The target is a DUF3168 domain-containing protein from Bacteroides.

Target sequence: MGKKSALSIEDDIYNTLVDVLPGIIKGTLYKKGTRPLDSSSEDAVIAISGGDSEQIQTIRAHINIYVPDINNGTGNLVEDKTRLKELADHDETIVEALNDALFEEYSFRLYKLTDSFAEPDMKQHFVNVNLEIERITF

Starting nanobody, numbered sequentially along the chain: QVQLVESGGGLVQAGDSLRLSCAASGRTFSRFPAGWFRQAPGKERERVASISPSGRRTDYADSVKGRFTISRDNAKRTLYLQMNTLKPEDTAVYYCAAADFRSYAYWGQGTQVTVSS

The structures and binding effects described here, however plausible, are computed rather than measured.

Once Ser54Asp and Tyr104Asp are made in the binder, the predicted interaction with the target is undermined. In the starting design, Ser54 hydrogen-bonds to target Asp100 through both backbone and side chain, and Tyr104 rests against target Phe138. The new design has no reliable pose. A carboxylate beside Asp100 would probably be repelled, but the effects of the two changes cannot be separated.

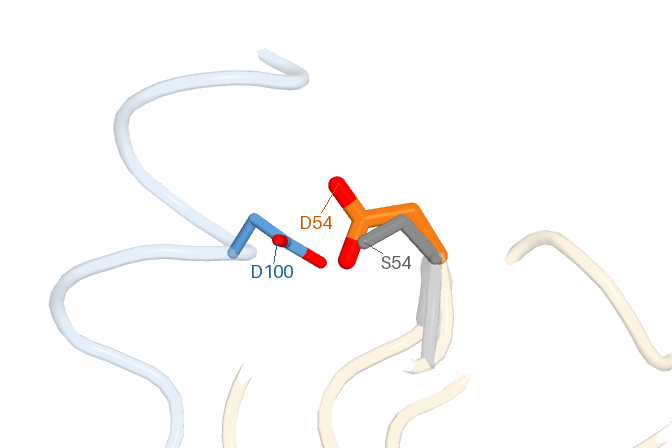
Ser54Asp is overlaid on the earlier pose beside target Asp100, with the old side chain gray, the new one orange and the target residue blue. In every panel, a dashed line is a polar contact in that particular model; the text goes by what most predictions agree on, which may be fewer bonds.

The Ser54Val form of the binder is predicted to grip the target less tightly than the starting design, which remains the current lead. Valine has no hydroxyl to offer target Asp100, and its branched side chain may fit this part of CDR2 poorly, though no dependable pose is available to check this.

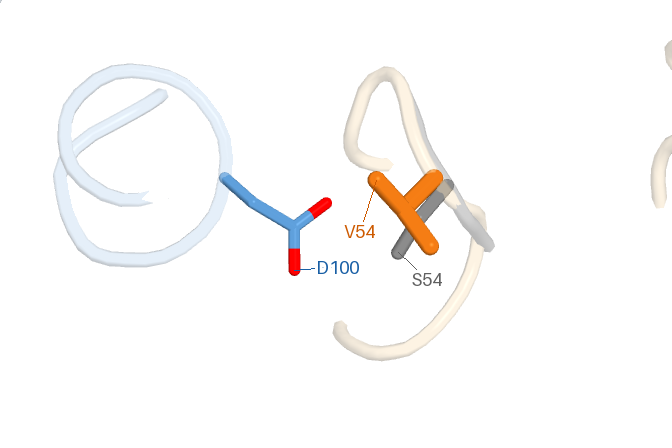
Ser54Val is shown with target Asp100.

Pro33Asp with Thr58Phe is computed to be strongly unfavorable for binding. In the current lead, Pro33 of CDR1 lies against target Phe103, which Thr58 only grazes. The design cannot be placed with confidence. A charge next to the aromatic ring, added bulk at position 58, or both could be responsible.

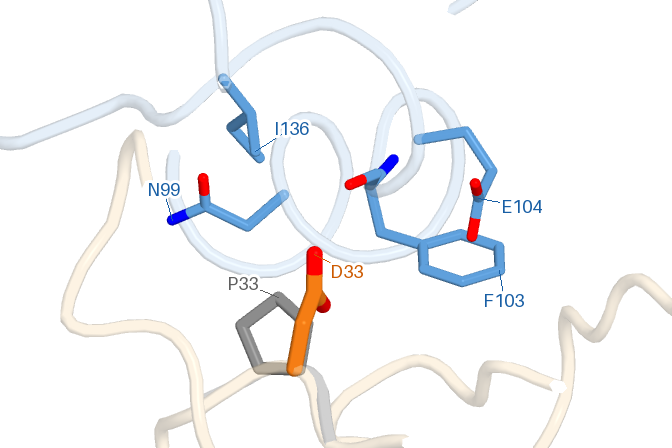
Pro33Asp is overlaid on the earlier pose with target Asn99, Phe103, Glu104 and Ile136.

When Ser52Ala is introduced, the modelled complex is tighter, and this design becomes the current lead. Ser52 hydrogen-bonds to target Asp100 and sits against both Asp100 and Phe103. Alanine gives up the hydrogen bond but keeps the packing. A small nonpolar group may suit the neighboring ring better than a hydroxyl, which must shed water on entering an interface.

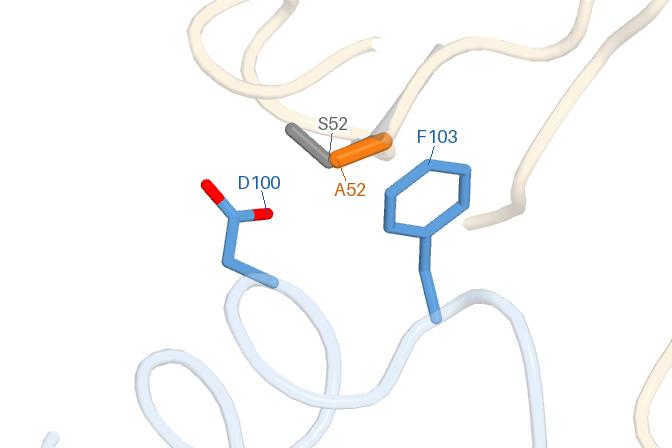
Ser52Ala is shown with target Asp100 and Phe103.

Once Ala34Val and Ala52Ser are made, the computed interaction is weakened. Binder Ala34 has no persistent target contact, while Ala52 touches target Asp100 and Phe103, and the new design yields no trustworthy pose. The loss agrees with the earlier preference for alanine at position 52, although valine at 34 may also disturb the nanobody's own packing.

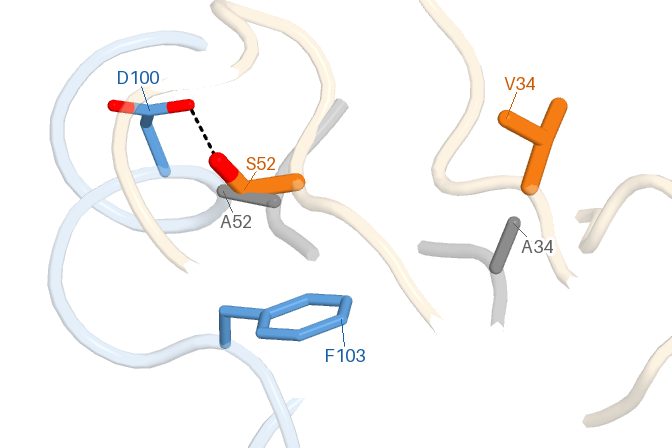
Ala52Ser and Ala34Val are shown with target Asp100 and Phe103.

The form carrying Arg57Lys, Arg102Ser and Ser103Arg is expected to grip the target more tightly, and all three changes are carried forward. Arg57 lies against target Ala101 and Phe103, whereas Lys57 touches Ala101 and hydrogen-bonds to its backbone. In CDR3, Ser102 stays against target Glu134, replacing the arginine's salt bridge with a hydrogen bond. Binder position 103 makes no steady contact before or after.

Elsewhere, binder Arg31 gains a salt bridge to target Glu96 and binder Ser50 meets target Phe103, while packing is lost between binder Asp59 and target Glu104 and between binder Tyr104 and target Phe138. The interface appears to settle differently, and no single change can take the credit.

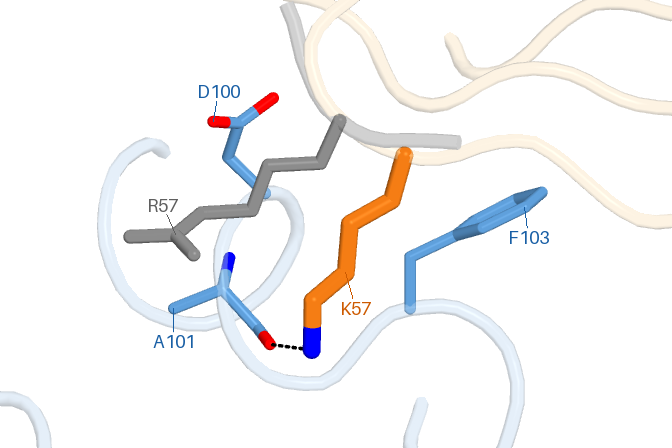
Arg57Lys is shown with target Asp100, Ala101 and Phe103.

The combination of Ser50Asp, Ile51Phe and Ser54Met is predicted to be highly unfavorable for binding. In the current lead, Ser50 hydrogen-bonds to target Glu104, Ser54 does so to target Asp100, and Ile51 just brushes target Phe103. No reliable pose emerges. The changes remove both hydroxyls, add bulk and put an acid near Glu104, any of which could contribute.

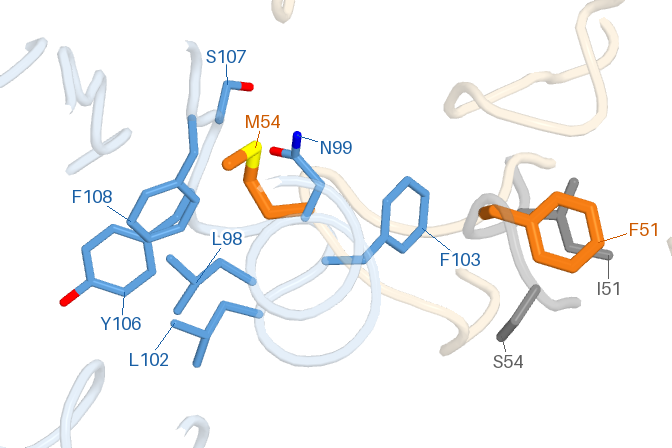
Ser54Met and Ile51Phe are overlaid on the earlier pose with target residues including Asn99, Phe103 and Phe108.

When Ser50Met is introduced, the predicted complex is far weaker. Ser50 fits against target Phe103 while bonding to Glu104, but Met50 contacts target Phe138 in a different binding pose. The long side chain probably cannot be accommodated where serine sits, and it cannot donate serine's hydrogen bond.

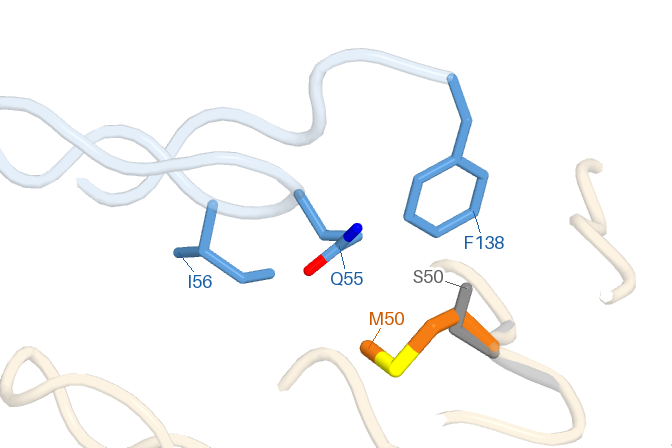
Ser50Met is shown with target Gln55, Ile56 and Phe138, with the old binder overlaid on the new pose.

Once Ala52Gly and Ser102Arg are made, the modelled interaction is severely undermined. The design has no dependable pose. Glycine removes the methyl group beside target Asp100 and Phe103 and may loosen CDR2. Arginine at 102 pairs with target Glu134 in earlier leads, so it is not inherently incompatible, but it may be less suitable next to the binder's new Arg103.

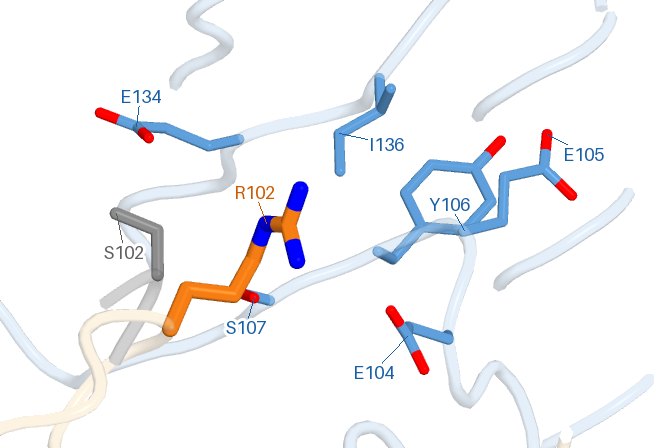
Ser102Arg is overlaid on the earlier pose with target residues including Ser107, Glu134 and Ile136.

The Arg31Leu and Ser102Phe form of the binder is computed to hold the target much less tightly. Arg31 forms a salt bridge with target Glu96, and Ser102 a hydrogen bond with target Glu134. Neither hydrophobic replacement can make such bonds, which plausibly explains why the design cannot be positioned reliably.

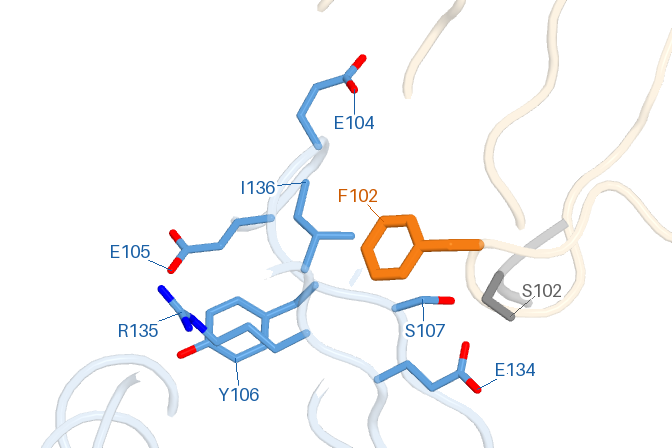
Ser102Phe is shown with target residues including Ser107, Glu134 and Ile136.

Ile51Leu together with Gly55Val is expected to be very unfavorable for binding. Ile51 and Gly55 only skim target Phe103 and Asp100, respectively, and the new pose is uncertain, so the contacts do not explain the loss. One possibility is that the CDR2 turn needs a backbone shape that glycine adopts easily and valine does not.

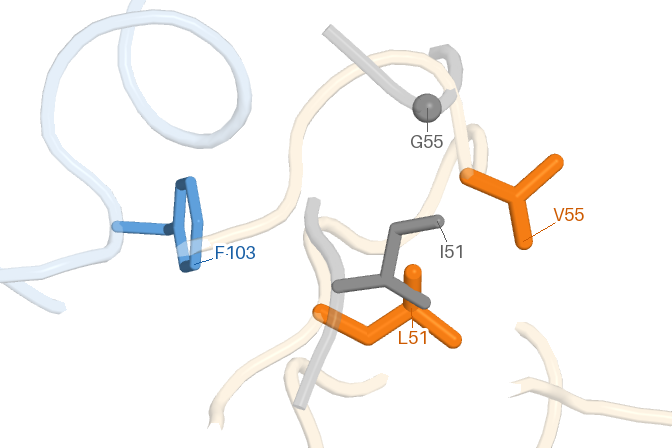
Ile51Leu and Gly55Val are shown with target Phe103.

When Ile51Thr is introduced, the predicted strength of the complex is about the same, and the current lead keeps isoleucine. Both residues make only marginal contact with target Phe103, which suggests that this side chain contributes little directly to the interface.

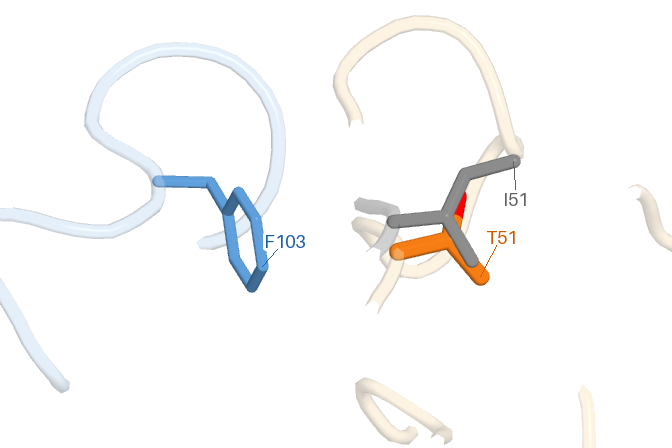
Ile51Thr is shown with target Phe103.

Once Ser54Asn, Arg56Asp and Ser102Leu are made, the computed interaction is greatly weakened. In the current lead, target Asp100 accepts hydrogen bonds from Ser54 and forms a salt bridge with Arg56, while Ser102 bonds to target Glu134. The design gives no credible pose. Reversing the charge near Asp100 and placing a hydrocarbon against Glu134 are both plausible causes.

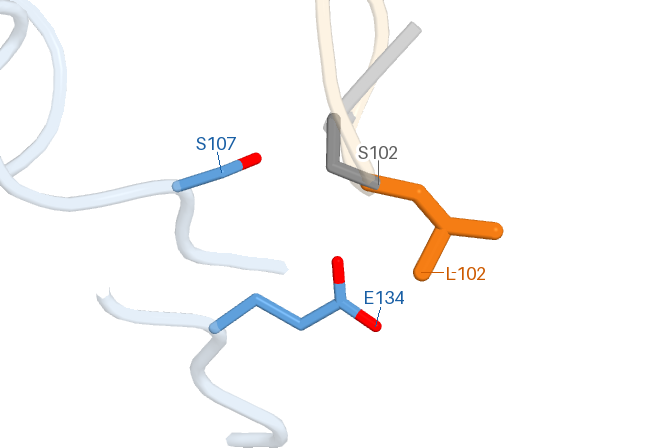
Ser102Leu is shown with target Ser107 and Glu134.

The Ser102Tyr form of the binder is predicted to grip the target far less tightly. Serine's close hydrogen bond to target Glu134 gives way to a complex with no well-defined pose. Tyrosine also carries a hydroxyl, so this single change suggests that a large, rigid ring fits poorly or holds the donor in an unsuitable place.

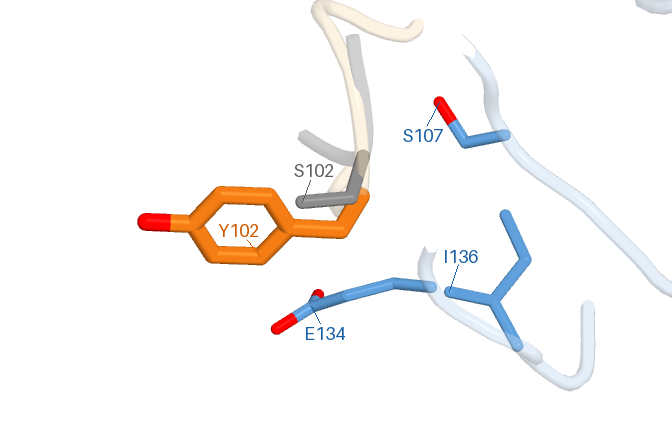
Ser102Tyr is shown with target Ser107, Glu134 and Ile136.

Ser54Asn with Asp59Pro is modelled as favorable for binding, and both changes are kept. Asn54 retains the backbone hydrogen bond to target Asp100 and rests against it, without serine's side-chain bond. Asp59 holds a negative charge close to target Glu104, whereas Pro59 packs against Phe103 and Glu104, and the binder's framework Arg47 gains a salt bridge to Glu104. Relief of charge repulsion is a likely explanation, though neither change is tested alone.

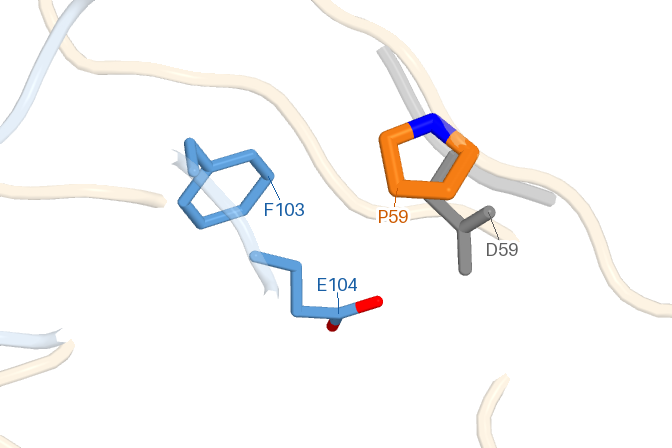
Asp59Pro is shown with target Phe103 and Glu104.

This last design is the best overall, carrying Ser52Ala, Ser54Asn, Arg57Lys, Asp59Pro, Arg102Ser and Ser103Arg. It is predicted to bind far better than the starting nanobody, with moderate confidence in the modelled interface.

Final sequence: QVQLVESGGGLVQAGDSLRLSCAASGRTFSRFPAGWFRQAPGKERERVASIAPNGRKTPYADSVKGRFTISRDNAKRTLYLQMNTLKPEDTAVYYCAAADFSRYAYWGQGTQVTVSS

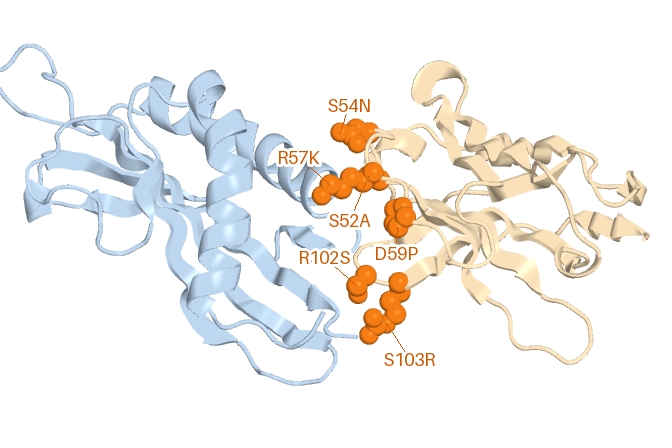
The final complex is shown with the target pale blue, the binder pale orange and the side chains that differ from the start as orange spheres.

The predictions favor a binder that surrounds target Phe103 with compact side chains and offers polar or positive partners to the nearby acids. Binder Pro33, Ser50, Ala52 and Pro59 all contact that ring, with alanine preferred over serine at 52, and Lys57 joins them while bonding to the backbone of target Ala101. Target Glu104 is met by Ser50 and Arg47, and target Asp100 by Pro53 and a small polar residue at 54, either serine or asparagine.

In CDR3, Phe101, which is never varied, lies across target strand residues 107 to 109 and 132 to 134 and makes a backbone hydrogen bond to Ser107. Target Glu134 is served by a small donor, Ser102, and in the final model by a salt bridge from Arg103.

The predictions argue most directly against methionine at binder position 50, valine at 54 and tyrosine at 102. Less certainly, because the evidence comes from combined changes, they also disfavor acidic residues facing target Asp100, Phe103 or Glu104, other bulky hydrophobic residues at binder position 102, and valine in place of the binder's Gly55.